Designing a nanobody against a putative pterin-4-alpha-carbinolamine dehydratase

The target is a putative pterin-4-alpha-carbinolamine dehydratase. The binder, a nanobody, is modelled against a site made of beta strands and their neighbouring loops.

Target sequence: MKMERLERTAVEAQLTELSGWALNDAGSSISKTFKFANFVEAFGFMTQAALAAEKLNHHPEWFNVYSRVDVTLNTHDAGGLTELDFKLAKAMEKAAARGVV

Starting nanobody: QVQLVESGGGLVQAGGSLRLSCAASGSVFIIVDMGWYRQAPGKQRELVAAIIGRPRIQYGDFVKGRFTISRGNAKNTVYLQMNSLSVEDTAVYYCAAEAFGEGGEEYEYWGQGTQVTVSS

Structure prediction before any mutation:
Amino acid sequence: MKMERLERTAVEAQLTELSGWALNDAGSSISKTFKFANFVEAFGFMTQAALAAEKLNHHPEWFNVYSRVDVTLNTHDAGGLTELDFKLAKAMEKAAARGVV
Amino acid sequence: QVQLVESGGGLVQAGGSLRLSCAASGSVFIIVDMGWYRQAPGKQRELVAAIIGRPRIQYGDFVKGRFTISRGNAKNTVYLQMNSLSVEDTAVYYCAAEAFGEGGEEYEYWGQGTQVTVSS
């Protein structure tokens, strides 16, 4: 079952509920750089985010170096952004908040 | 440890084009962001264009599609193609990078700058 690609205006509305996520020029992906105190905190975030991604069956493109995690979300099968991208973004924000513990 | 070397600046007529280059060299490092800032006399330094992480490209509002940033094959080089230049683009253009060193510390590096002068 495929999620439908969101229209640009719906994407922009969803982005108003998020902080620090940037839409690419094509409107097909959103990205955020997460920064942590150290590698352990960054890896903890990635571990929690990975569990959320697996539960959603929707996975990020991401890159980690030391305390930094760069995340890009899109829905390849839809050729753009879907509700799943925003569900995962919100789960990642929640994971980043808990990583402070 | 890292040195950034700019080239390609100079004098150009309004409406013309220039291509700036910046190469990073030095110690072992992992560059995560690289881009261009400019500063005109009496003004604050402002973002022109940057390649951020897995590449997300960001432009300053004044660019309005006139400039294009790109990365070279070696990945430690960035270019700025500047088209439709106007007198307001006259400034010193600085290459900048964020990188991680061998100990995992994050550093910010700046080049010495290259002058771009646009004559009317």
């Amino acid at each position: 079952m495929k999620m439908e690609r969101l229209e640009r205006t719906a994407v922009e509305a969803q982005l108003t509920e998020l902080s620090g996520w940037a839409l690419n020029d094509a409107g097909s992906s959103i990205s955020k750089t997460f920064k942590f105190a150290n590698f352990v905190e960054a890896f903890g975030f990635m571990t929690q985010a990975a569990l959320a991604a697996e539960k959603l069956n929707h996975h990020p493109e991401w890159f980690n170096v030391y305390s930094r995690v760069d995340v890009t979300l899109n829905t390849h099968d839809a050729g753009g952004l879907t509700e799943l991208d925003f569900k995962l973004a919100k789960a990642m924000e929640k994971a980043a908040a808990r990583g402070v513990v | 440890q890292v040195q950034l070397v700019e080239s390609g600046g100079g004098l150009v007529q309004a409406g013309g084009s220039l291509r700036l280059s910046c190469a990073a060299s030095g110690s072992v490092f992992i560059i995560v962001d690289m881009g261009w800032y400019r500063q005109a006399p009496g003004k604050q330094r402002e973002l022109v264009a940057a390649i951020i992480g897995r590449p997300r490209i960001q432009y300053g509002d004044f660019v309005k599609g006139r400039f294009t940033i790109s990365r070279g094959n070696a990945k430690n080089t960035v270019y700025l193609q500047m088209n439709s230049l106007s007198v307001e683009d006259t400034a010193v253009y600085y290459c900048a990078a964020e990188a991680f060193g061998e100990g995992g510390e994050e550093y910010e590096y700046w080049g010495q700058g290259t002058q771009v002068t646009v004559s009317s």

Residues are numbered sequentially along each chain, not by an antibody scheme. All structures and binding effects here are computed, and only experiments could confirm them.

The target offers a hydrophobic patch (F63, V65, Y66), charged side chains (K35, R68, D70) and a corner of small residues (A22, S31). Each trial makes mutations in the reference, the best nanobody so far, and is compared with it.

What do V32E+R54Q+G104R, one in each CDR loop, do in trial 1?

Result: They are predicted to weaken binding and are dropped. In the reference, binder V32 rests against target R68, binder R54 lies on target F63, and binder G104 grazes target Y66. The variant cannot be placed reliably, so it is unknown whether the new glutamate pairs with R68.

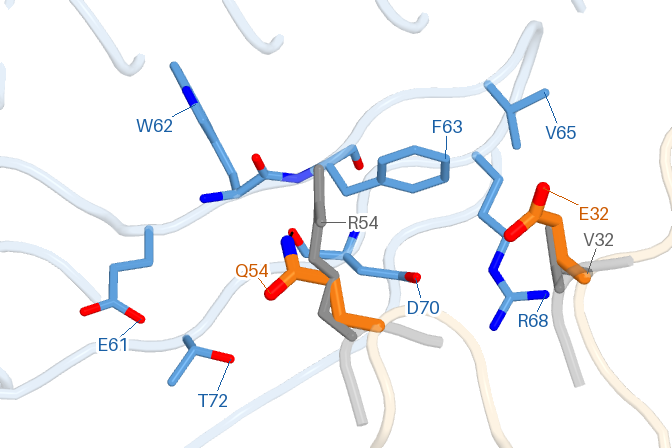
R54Q and V32E, with old side chains in gray, new ones in orange, and target residues including F63, V65 and R68 in blue. Only one of the repeated predictions is pictured each time, with dashes for its possible hydrogen bonds; only those that persist from model to model count as bonds in the text.

How does the aromatic set V32W+D33Y+F100W+G101F fare in trial 2?

Result: The modelled interaction gets weaker. In the reference, CDR1 residue D33 forms a salt bridge with target R68, and CDR3 residue F100 nestles against target V65, Y66 and R68. The new contacts are uncertain, but losing that charge pair or crowding the area with rings could be responsible.

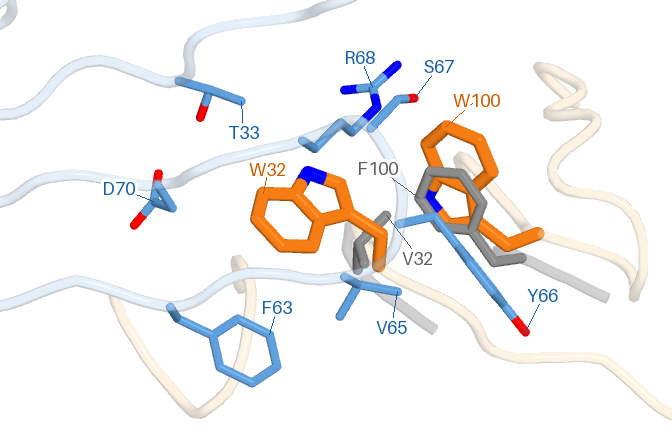
V32W and F100W with target V65, Y66 and R68.

What happens with I30T+I52F+R54Y in trial 3?

Result: This set is predicted to destabilize the complex, and no dependable arrangement emerges. Binder I30 normally makes a hydrophobic contact with target V65, which a smaller, polar threonine may serve less well. CDR2 also gains rings where I52 skims target T33 and R68 and where R54 meets target F63, so the cause is unresolved.

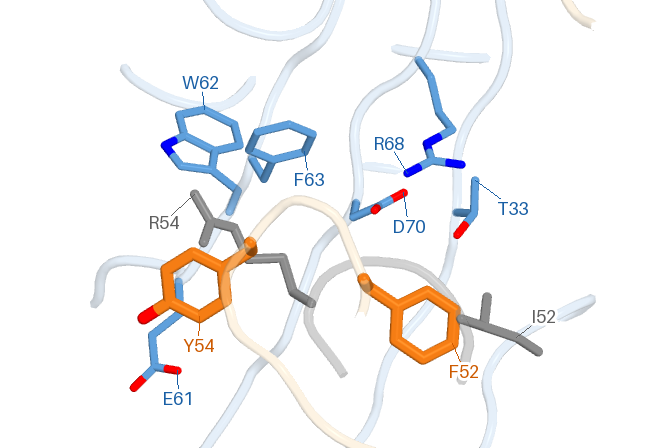
R54Y and I52F with target T33, F63 and R68.

What is the effect of P55D+R56W+G101D in trial 4?

Result: It is predicted to be harmless but no real gain, so the starting design remains the reference. Binder R56 touches target A22, whereas tryptophan also covers L23, N24 and S31. Binder position 55 still has no steady partner, and 101 still brushes target Y66. Broader contact does not guarantee a better prediction.

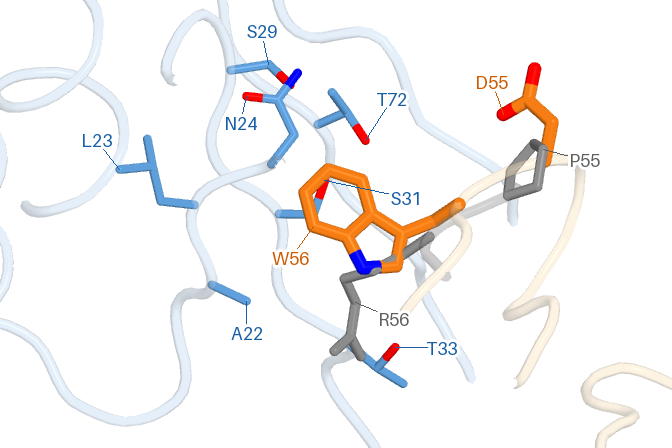
R56W and P55D with target A22, L23, N24 and S31.

How does CDR3 respond to F100W+E102F in trial 5?

Result: The pair is predicted to be harmful. Binder F100 sits against target V65, Y66 and R68, while binder E102 has a backbone hydrogen bond to Y66. Larger rings might disturb this fit, though the variant's placement is too uncertain to tell.

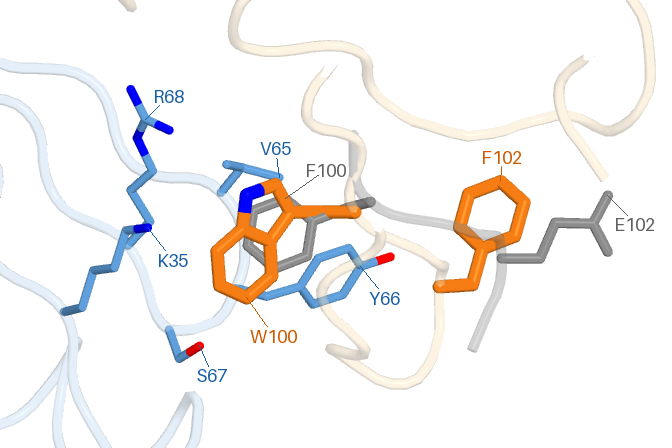
F100W and E102F with target V65, Y66 and R68.

What comes of I30E+G53A+R56Y in trial 6?

Result: Binding is predicted to weaken, with no clear bound position. I30E puts a charge where the binder meets the nonpolar target V65, G53A adds a methyl group near target R68 and D70, and R56Y changes the contact with target A22. The charge is a plausible liability, but it is not tested alone.

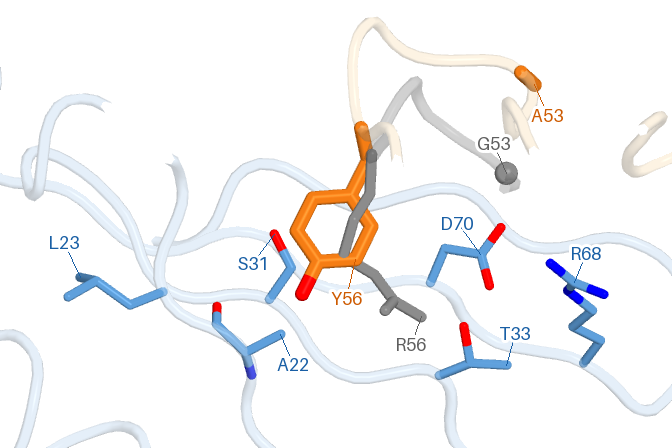
R56Y and G53A, overlaid on the earlier design's pose, with target A22, S31, R68 and D70.

What do P55S+G101D do in trial 7?

Result: They are predicted to strengthen binding, and both enter the new reference. The contacts do not explain why: binder position 55 still lacks a steady partner, 101 still only grazes target Y66, and binder R56 loosens its contact with target A22. G101D also appears in the neutral trial 4, so neither mutation can take sole credit.

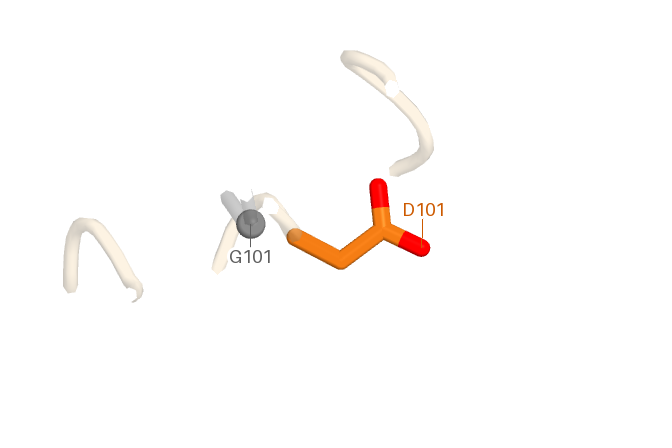
G101D, with no target residue near enough to be drawn.

How do R56F+E106Q fare in trial 8?

Result: The modelled interaction gets much weaker, and the variant has no trustworthy placement. In the reference, binder R56 only skims target A22 and S31, but CDR3 residue E106 forms salt bridges with target K35 and R68. Glutamine keeps roughly the shape of glutamate without its charge, making the loss of those bridges a likely contributor.

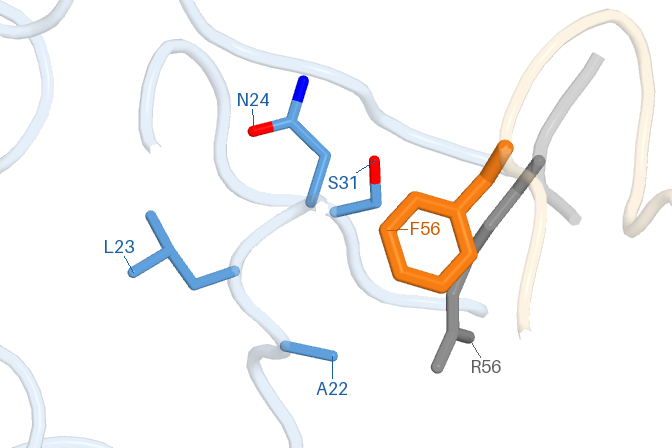
R56F with target A22, L23, N24 and S31.

What happens when CDR2 takes I52F+G53D+R54K in trial 9?

Result: This is predicted to destabilize the complex greatly. Binder I52 lightly touches target T33 and R68, binder G53 lies near target R68 and D70, and binder R54 rests on target F63. The new geometry is unresolved, though the aspartate might be repelled by D70 or restrict a bend that glycine allows.

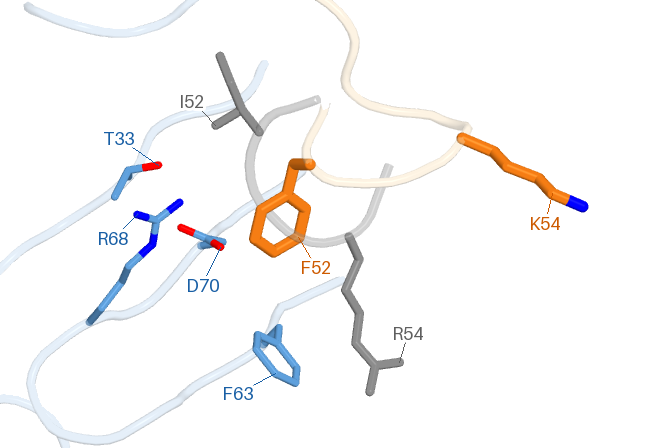
I52F and R54K, overlaid on the earlier design's pose, with target T33, F63, R68 and D70.

What about R54P+S55H+R56M+Q58K, also in CDR2, in trial 10?

Result: Predicted binding is about unchanged, and the reference stays. Proline keeps the contact with target F63 and adds D70, while methionine settles against target S31. Histidine just reaches target E61 and T72, and binder position 58 remains without a steady partner. Together, these new contacts bring no net advantage.

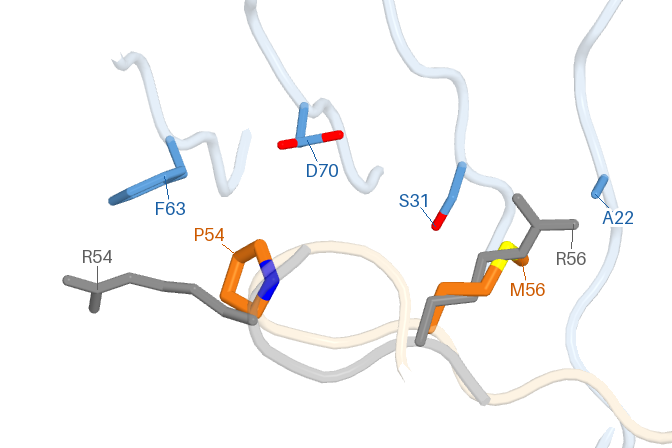
R54P and R56M with target A22, S31, F63 and D70.

What is the effect of R54P+R56Y+Y107S in trial 11?

Result: The set is predicted to stabilize the complex and is carried forward. Binder P54 again meets target F63 and D70, and binder Y56 lies against target A22 and S31, which the arginine only skimmed. Binder position 107 has no steady contact before or after, and binder E98 loses its salt bridge to target K35.

Proline may steady CDR2 while the flat tyrosine ring covers the small target residues. Still, R54P also occurs in the neutral trial 10 and R56Y in the unfavorable trial 6, so the gain belongs to the combination.

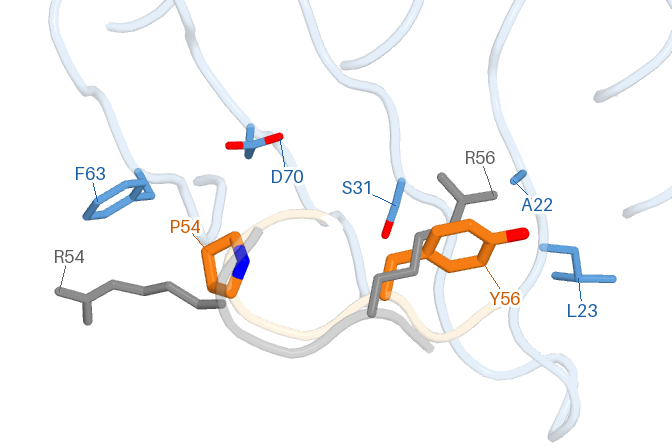
R56Y and R54P with target A22, S31, F63 and D70.

How do G53I+Y59F+F100Y fare in trial 12?

Result: They are predicted to be very harmful, leaving the binder's position in doubt. G53I adds bulk near target R68 and D70, Y59F removes a hydroxyl from a residue grazing target D25, and F100Y adds one to the ring against target V65, Y66 and R68. Crowding at binder position 53 or 100 is one possible reason.

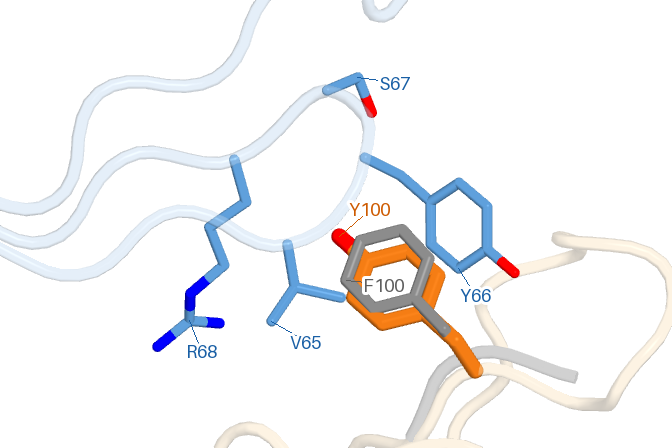
F100Y, overlaid on the earlier design's pose, with target V65, Y66, S67 and R68.

What do P54E+E102R do in trial 13?

Result: Binding is predicted to weaken sharply. Binder P54 sits on target F63 and D70, whereas binder E102 by now only brushes target Y66. No reliable structure shows the new contacts, but the glutamate could repel target D70, and the arginine brings positive charge toward a site already bearing K35 and R68.

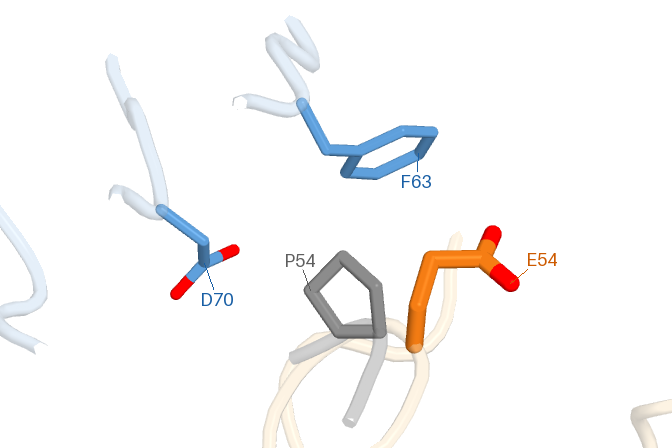
P54E, overlaid on the earlier design's pose, with target F63 and D70.

What comes of G53I+Y56W+D101A in trial 14?

Result: The modelled interaction gets far weaker, and the new contacts cannot be assigned. Y56W enlarges the ring on target A22 and S31, and D101A removes a charge near target Y66. G53I again replaces the glycine beside target R68 and D70. Each set that replaces it fares worse, suggesting a need for room or flexibility, although other mutations always come along.

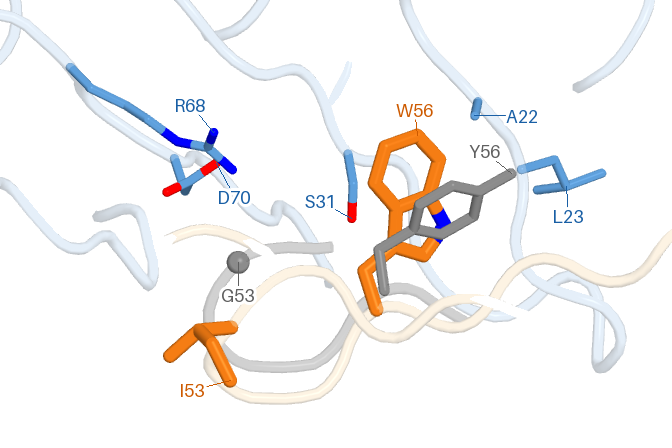
Y56W and G53I, overlaid on the earlier design's pose, with target A22, S31, R68 and D70.

What happens with V28G+F29T+I31V+E98T in trial 15?

Result: The set is predicted to be helpful, and all four mutations join the reference. The three CDR1 positions have no steady target contact before or after. Binder E98, which originally bridged to target K35 and R68, has already lost those partners, and threonine only grazes R68. Direct contacts do not explain the gain; smaller side chains may let the loops settle differently.

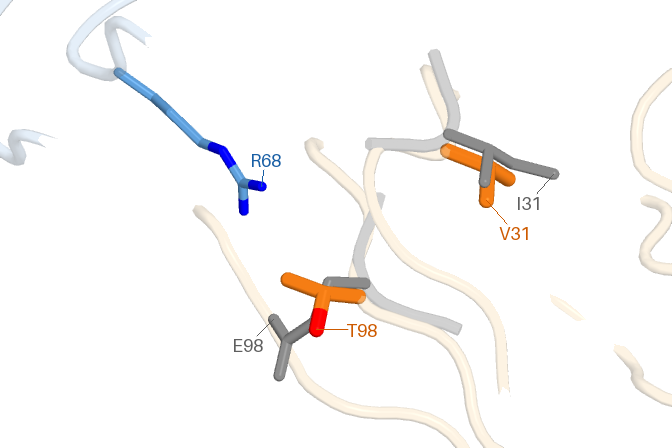
E98T and I31V with target R68.

How do I57L+E102G+E105K fare in trial 16?

Result: The modelled interaction stays about the same, so they are not kept. Binder positions 57 and 105 have no lasting contact in either form, and 102 brushes target Y66 as glutamate or glycine. The acidic side chains at 102 and 105 appear dispensable in this combination.

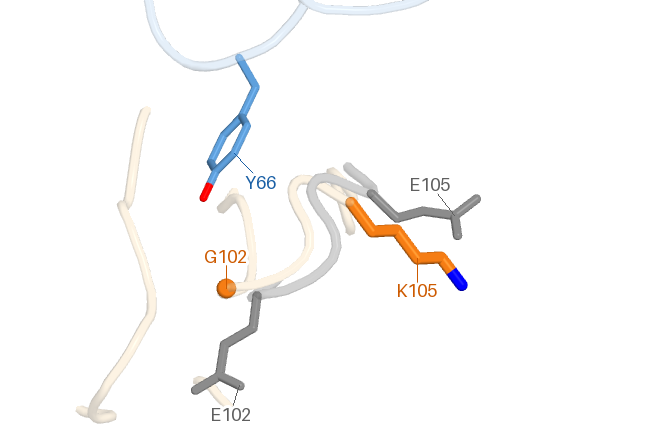
E102G and E105K with target Y66.

The best design overall comes from trial 15 and carries V28G+F29T+I31V+R54P+P55S+R56Y+E98T+G101D+Y107S. It is predicted to bind far better than the starting nanobody, with moderate confidence in the modelled interface.

Final nanobody: QVQLVESGGGLVQAGGSLRLSCAASGSGTIVVDMGWYRQAPGKQRELVAAIIGPSYIQYGDFVKGRFTISRGNAKNTVYLQMNSLSVEDTAVYYCAATAFDEGGEESEYWGQGTQVTVSS

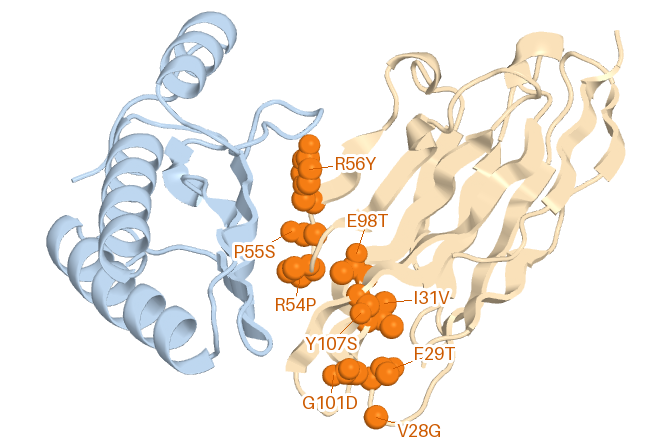
The whole final complex, with the target in pale blue, the binder in pale orange and side chains that differ from the start as orange spheres.

What does this target want from a binder? The predictions favor hydrophobic contact flanked by acidic side chains. Binder I30 and V32 supply aliphatic contact with target V65, and binder F100 covers target V65, Y66 and R68. Binder D33 pairs with target R68, and binder E106 with target K35 and R68. In CDR2, the favored combination is glycine at 53, proline at 54 against target F63 and D70, and tyrosine at 56 over target A22 and S31. Smaller residues at binder positions 28, 29, 31 and 98 are favored as a group.

Because every trial combines mutations, the cautions are inferences. On the binder, the predictions favor avoiding polar replacements for I30, loss of charge at D33 or E106, any side chain at 53, an acid at 54 near target D70, and anything larger than phenylalanine at 100.